User: The target is a DUF35 domain-containing protein.

Target sequence: MSSVQTEIPLDPNSRPHWEAATRGVLLVQRCTDCGTHRFPAAWQCAHCHGRNAEWVALSGLGRIESFCTFHKAYWPSVRDQLPYTVVQVMLDEGVRYMSSMAGNPGPQMQIGLRVRAWFDPVSPTLTLIRFAPADAPAPRS

Starting minibinder: EYVVEEIHLNLRGSYEEIEEFIEFVILIAAGDDDDGDDEARKLFRLIMRKLRKNRKRKTLRVVIKTDASW

In silico complex, binder last:
């Protein structure tokens, strides 16, 4: 595993999210009491405090809210991945998702950039959901 | 005394959302197990100190100087 993101422990309560990612689906919880989407999974809605939720598929479209591009390796495992860009994405459905850009996003990287989900199978059992500019071709090896 | 390192933070959101993003960034950069814990904490504190000085702005660009004599 050469992805920086695979070194963060996964939330076991979000198992349906991670299983769906292996099938190319961005699955999150939606509160059935108020309609608010959320990730990671939680026992209670932060908006209305309802305890009922369903898992729903999202479009995968969103916009960049925050990002940081690393140009130097602060630890050895990222040396082969420079530059790499960590992002906080506001998905169109109103939930924030933290991940990274798939590949080098280039000079169009900016707050508000339109992005789409890219599903990156980093092992036989784990697929990460990264992002690419919405108008760009799919990243390739 | 510092060598300038190019860590360019482009931030939008509430203070709490930005803090959460910065924690995520530092966690990714530092790793858990090798050489990163103390340096990650130092970097996090430096970034948050600079952010407090600029918290009137919701969109912030920060260039962080680090000591290159590691």
């Amino acid at each position: 595993m050469s992805s920086v993101q695979t070194e963060i422990p996964l939330d076991p309560n979000s198992r349906p999210h991670w299983e769906a990612a292996t099938r190319g689906v961005l699955l999150v919880q939606r509160c059935t009491d108020c309609g608010t989407h959320r990730f990671p999974a939680a026992w209670q809605c932060a908006h209305c405090h309802g305890r009922n939720a369903e898992w729903v598929a999202l479009s995968g479209l969103g916009r960049i809210e925050s990002f940081c591009t690393f140009h130097k390796a602060y630890w050895p495992s990222v040396r082969d991945q420079l530059p790499y860009t960590v992002v906080q994405v506001m998905l169109d459905e109103g939930v924030r998702y933290m991940s990274s850009m798939a590949g080098n996003p280039g000079p169009q990287m900016q707050i508000g950039l339109r992005v789409r989900a890219w599903f990156d199978p980093v092992s036989p059992t784990l697929t990460l959901i990264r992002f690419a500019p919405a108008d760009a071709p799919a990243p390739r090896s | 005394e510092y060598v300038v390192e190019e860590i360019h933070l482009n931030l939008r959101g509430s203070y709490e959302e930005i803090e959460e993003f910065i924690e995520f960034v530092i966690l990714i950069a530092a790793g858990d197990d090798d050489d990163g814990d103390d340096e990650a904490r130092k970097l996090f504190r430096l970034i948050m100190r600079k952010l407090r000085k600029n918290r009137k702005r919701k969109t912030l660009r920060v260039v962080i100087k680090t000591d290159a004599s590691w």

Model: Every structure and outcome here reflects a computed view of the interface, not a laboratory measurement.

User: What consequence does the binder edit F21→W have for binding?

Model: Predicted binding becomes much weaker. F21, on the binder's first helix, rests against target S66, F67, C68, V86, V87 and Q88. With tryptophan, no reliable bound arrangement emerges, suggesting that the larger ring does not fit. The starting design remains the current lead.

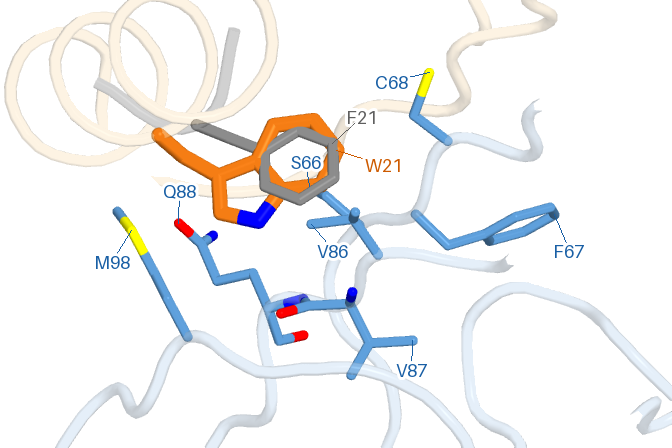
Binder F21→W near target S66, F67, C68 and V86, with the old side chain gray, the new one orange and target residues blue. These views use one predicted model apiece and draw its polar contacts as dashes; a bond that most other predictions lack is treated as absent in the text.

User: How would L9→N change the interaction?

Model: It is predicted to weaken it greatly, and is dropped. L9, on the binder's first strand, lies against target C68, whereas the asparagine variant cannot be placed with confidence. A polar amide is probably a poor substitute in this hydrophobic contact.

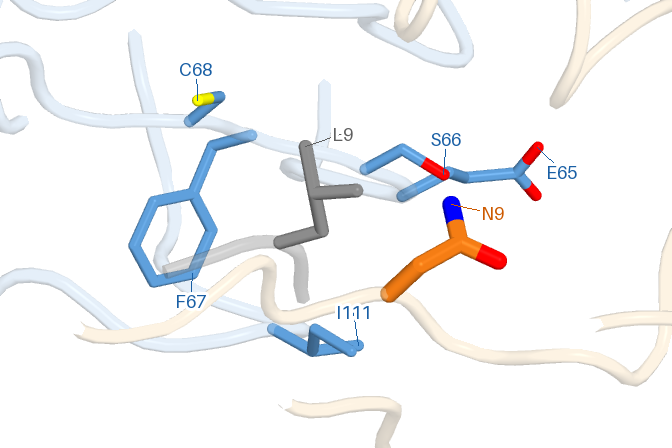
Binder L9→N, overlaid on the earlier pose, near target F67 and C68.

User: Does the E5→P variant bind less well than the current lead?

Model: No, it is predicted to bind better and becomes the current lead. This binder loop position gives up a salt bridge with target K72, and proline only grazes target H71. However, binder E6 and H8 gain backbone hydrogen bonds with target H71 and T69, and binder I7 meets target F70. Proline may steady the adjoining strand for pairing.

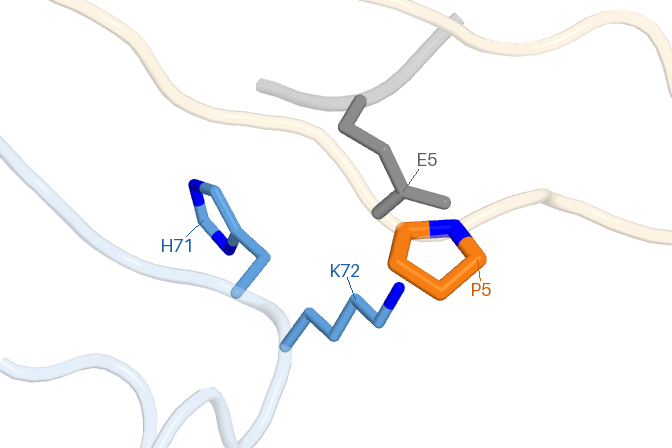
Binder E5→P near target H71 and K72, with the old binder overlaid on the new pose.

User: Is it correct to say that L9→R with D37→R outperforms the current lead?

Model: No, it is predicted to fall far short, and both edits are dropped. Binder L9 touches target C68, while D37, on the binder's second helix, has no lasting contact. The variant finds no dependable placement. A charge against C68 is the likelier cause, given the result with asparagine.

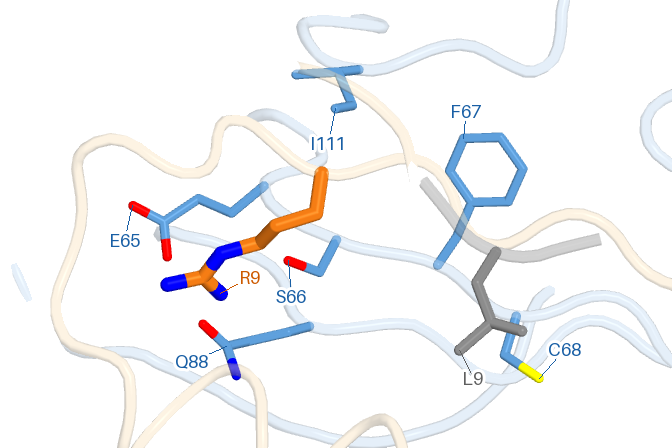
Binder L9→R, overlaid on the earlier pose, near target F67, C68 and Q88.

User: What do H8→T and V62→I do to binding?

Model: Predicted binding becomes stronger, and both edits carry forward. Binder position 8 keeps its backbone bond with target T69, while position 62, on the binder's second strand, has no lasting target contact before or after. The preference of threonine and isoleucine for strands may help, but this step does not separate the edits.

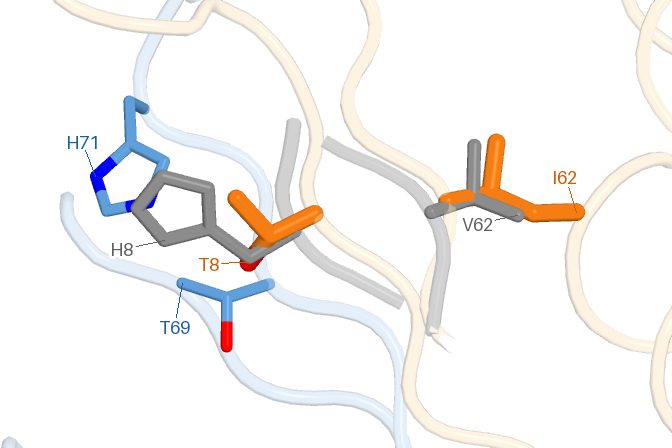
Binder H8→T and V62→I, shown with target T69 and H71.

User: How would P5→F with D67→F change the interaction?

Model: The pair is expected to weaken it, so neither stays. Binder F5 reaches target F70, Y74 and W75, where proline only grazed H71, and binder loop position 67 remains unengaged. Elsewhere, binder F21 loses target M98 and binder T59 loses target I111. The new aromatic contacts may come at the expense of the overall fit.

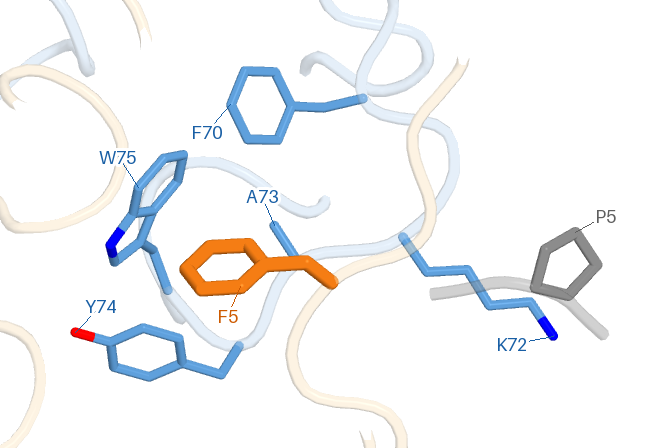
Binder P5→F near target F70, Y74 and W75, with the old binder overlaid on the new pose.

User: Does the variant with I7→L and V25→K bind less well than the current lead?

Model: Yes, far less well in the prediction, and it is discarded. Binder L7 keeps target F70 and adds C68. On the first helix, V25 sits against target C68, F70 and V86, but lysine trades the first two for M98 and S99, while binder F24 loses V86 and S99. This hydrophobic patch probably accommodates a charge poorly.

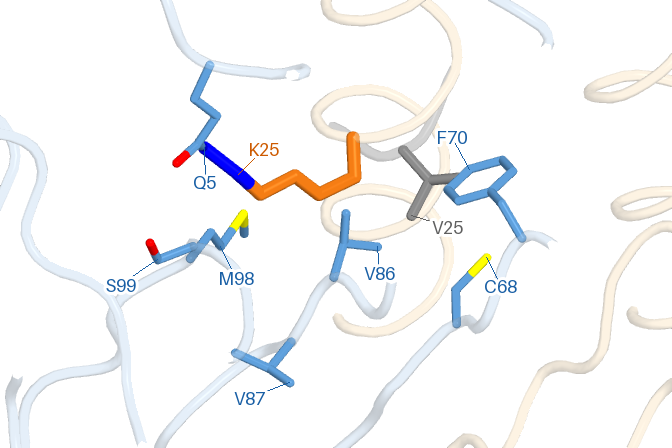
Binder V25→K near target C68, F70, V86, M98 and S99.

User: Is it correct that E6→D with D32→S outperforms the current lead?

Model: No, predicted binding is on par, and the lead is unchanged. The shorter binder D6 keeps the backbone bond to target H71 and the contact with K72, but loses Y74. Binder loop position 32, previously unengaged, now brushes target W75 and S77. These differences may be minor or may cancel.

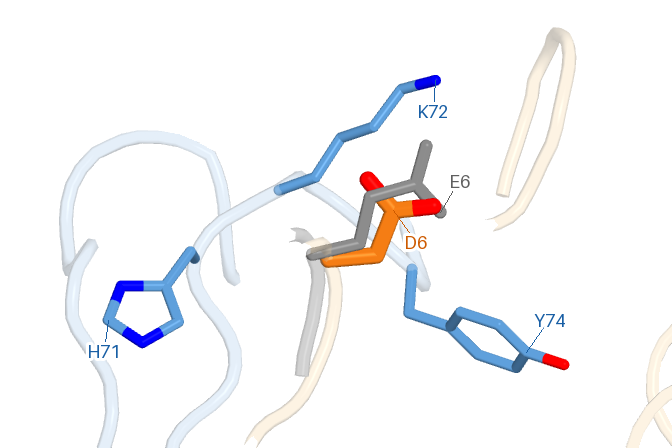
Binder E6→D near target H71, K72 and Y74.

User: What consequence do E6→L, G31→R and G36→R have together?

Model: Predicted binding becomes stronger, and all three enter the current lead. Binder L6 retains glutamate's contacts with target H71, K72 and Y74. Neither glycine had a stable contact, but binder R31 now skims target S77, and R36, on the second helix, lies against target Y74 and W75 and hydrogen bonds to the Y74 backbone. Binder V4 also gains a backbone hydrogen bond to target K72. Arginine suits aromatic surfaces, though no single edit can be credited.

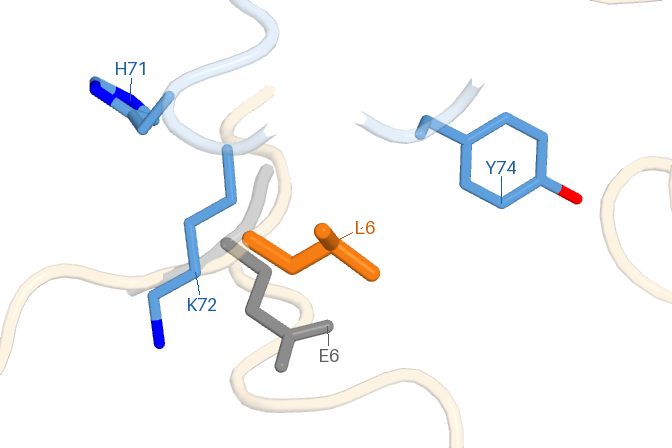
Binder E6→L near target H71, K72 and Y74.

User: How would I28→V change the interaction?

Model: It likely wouldn't, according to the prediction, and I28 stays. On the binder's first helix, the smaller valine keeps target W75 but no longer reaches V86, and binder F21 loses target M98. This position seems to tolerate a small trim.

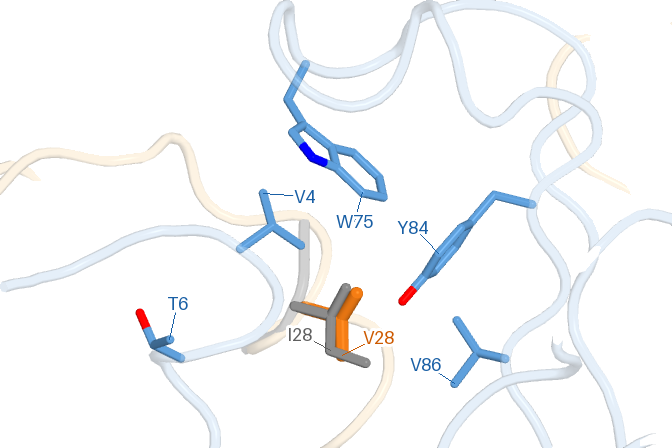
Binder I28→V near target W75, Y84 and V86.

User: Does the L9→F variant bind less well than the current lead?

Model: Yes, its modelled binding is weaker, so leucine stays. Both side chains touch target C68. Binder I7 gains target Y74, but binder L43 loses it, and binder V4 loses its bond to target K72. The bulkier ring may nudge the strand out of its best position.

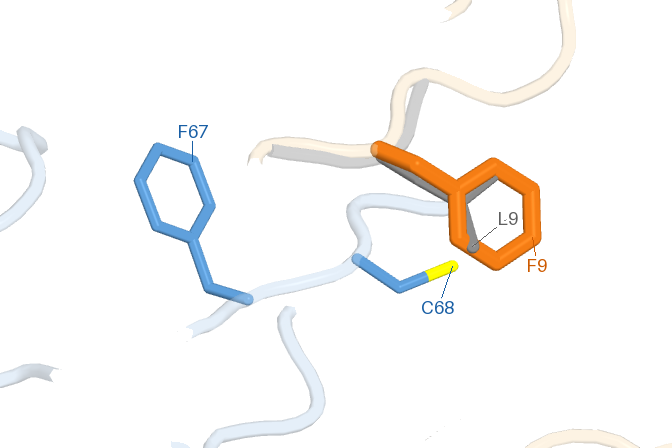
Binder L9→F near target F67 and C68.

User: Is it correct that I7→A with D32→M outperforms the current lead?

Model: No, it is predicted to underperform and is set aside. Binder A7 still touches target F70. Unlike aspartate, binder M32 meets target V4, F70, A73, V78 and Y84 and forms a backbone bond with Y74. Yet binder I28 loses target W75, and binder A29 and L43 lose target Y74, so methionine may be displacing useful contacts.

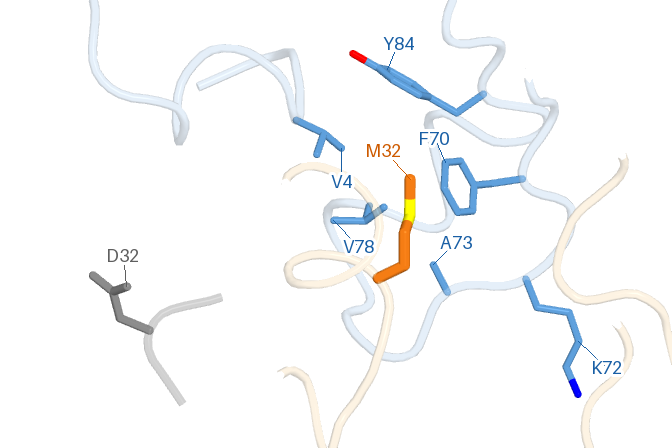
Binder D32→M near target V4, F70, A73, V78 and Y84, with the old binder overlaid on the new pose.

User: What do R12→A, F21→P and F24→Y do to binding?

Model: Predicted binding becomes much weaker, and none is kept. In the lead, binder R12 forms a salt bridge with target E65, and binder F21 and F24 both cover target V86 and M98. The variant has no trustworthy bound structure. Proline removes a central ring and probably disrupts the helix, though the other edits may contribute.

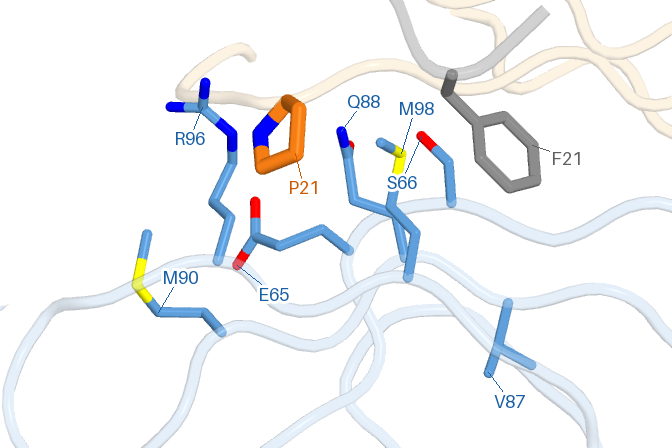
Binder F21→P, overlaid on the earlier pose, near target S66, V87, Q88 and M98.

User: How would D32→M with K50→E change the interaction?

Model: The pair is predicted to weaken it and is dropped. Binder M32 again engages target V4, F70, Y84 and the Y74 backbone, while binder position 50 has no lasting contact either way. Binder V4, V25 and I28 lose their links to target K72, V86 and W75, respectively. The repetition points toward methionine, although it is not tested alone.

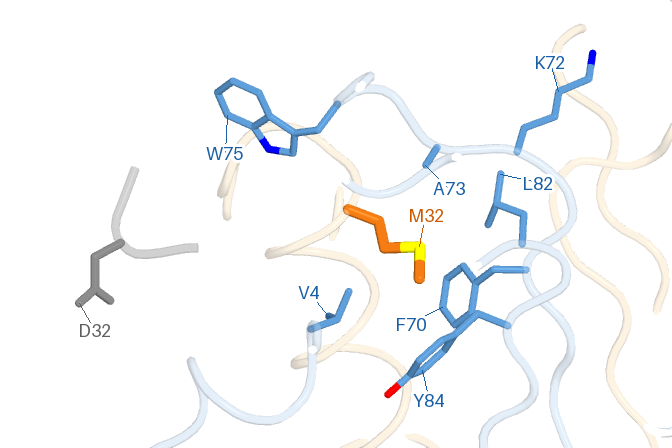
Binder D32→M near target V4, F70, W75 and Y84, with the old binder overlaid on the new pose.

User: Does combining L9→F and I28→V give poorer binding than the current lead?

Model: Yes, computed binding is weaker, and the lead stands. Binder F9 keeps target C68, and binder V28 keeps target W75 but loses V86. Binder V4 and T8 lose hydrogen bonds to target K72 and H71. The single edits suggest that L9→F is responsible.

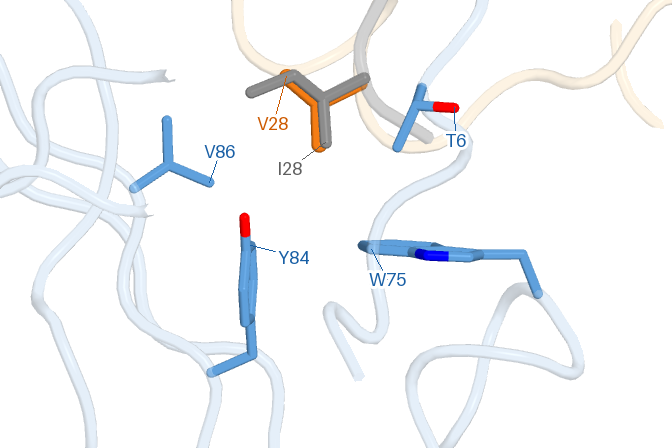
Binder I28→V near target T6, W75, Y84 and V86.

User: Is it correct that L6→E, V25→F and E39→A together outperform the current lead?

Model: No, predicted binding is far weaker, and all are discarded. Binder E6 adds a salt bridge with target K72 and a hydrogen bond to Y74. However, binder F25 keeps target C68 and F70 while losing V86, and binder A39 lacks the hydrogen bond that E39 made to target Y74. Earlier leads tolerated E6, so crowding at position 25 is a plausible but unproven cause.

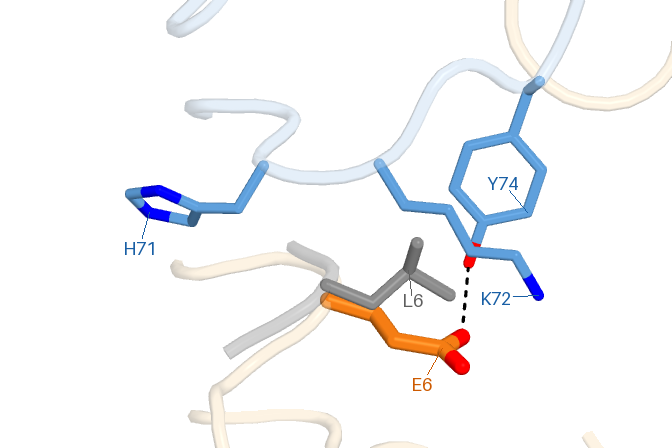
Binder L6→E near target H71, K72 and Y74.

User: What consequence does L9→I with R12→K have?

Model: Predicted binding becomes weaker, so neither carries forward. Binder I9 still touches target C68. Binder K12 keeps the contacts with target S66 and I111 but loses the salt bridge to E65. Arginine's reach may matter beyond its charge, though isoleucine's shape could also be a cost.

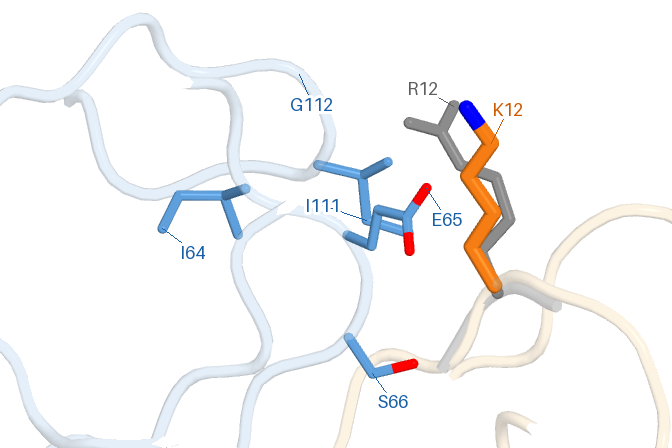
Binder R12→K near target E65, S66 and I111.

User: How would V25→A with A40→G change the interaction?

Model: The pair is expected to weaken it and is not kept. Binder A25 retains target C68 and V86 but loses F70, and binder position 40 goes from grazing target Y74 to grazing W75. Alanine may underfill the patch, and glycine may loosen the second helix.

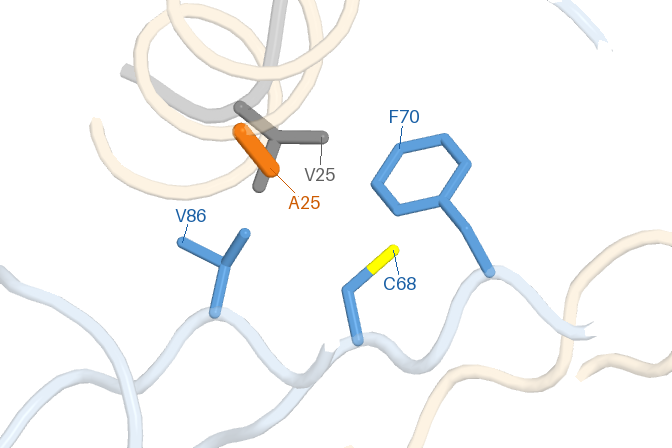
Binder V25→A near target C68, F70 and V86.

User: Which design is best overall?

Model: The lead carrying E5→P, E6→L, H8→T, G31→R, G36→R and V62→I. It is predicted to bind far better than the start, with a confidently modelled interface.

Final sequence: EYVVPLITLNLRGSYEEIEEFIEFVILIAARDDDDRDDEARKLFRLIMRKLRKNRKRKTLRIVIKTDASW

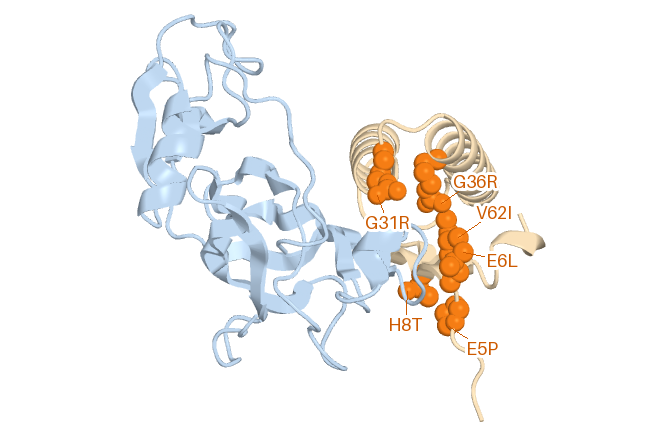
The final complex, with the target pale blue, the binder pale orange and side chains that differ from the start as orange spheres.

User: What does this target want from a binder?

Model: The predictions favor a strand whose positions 6, 8 and 10 pair with the backbone of target H71, T69 and F67, preceded by proline at 5. Leucine at 9 suits target C68, and arginine at 12 reaches target E65.

They also favor a hydrophobic helix face, with binder F21, F24 and V25 covering the patch formed by target C68, F70, V86 and M98, and isoleucine or valine at 28 against target W75. At the edges, binder E17 pairs with target R96, and binder R36 rests on target Y74 and W75.

The predictions disfavor asparagine or phenylalanine at binder position 9 and tryptophan at 21. Less certainly, because the edits come in combinations, they disfavor a charge at 9 or 25, a larger or smaller residue at 25, proline at 21 and methionine at 32. Extra contacts appear to be of little use when they displace the existing fit.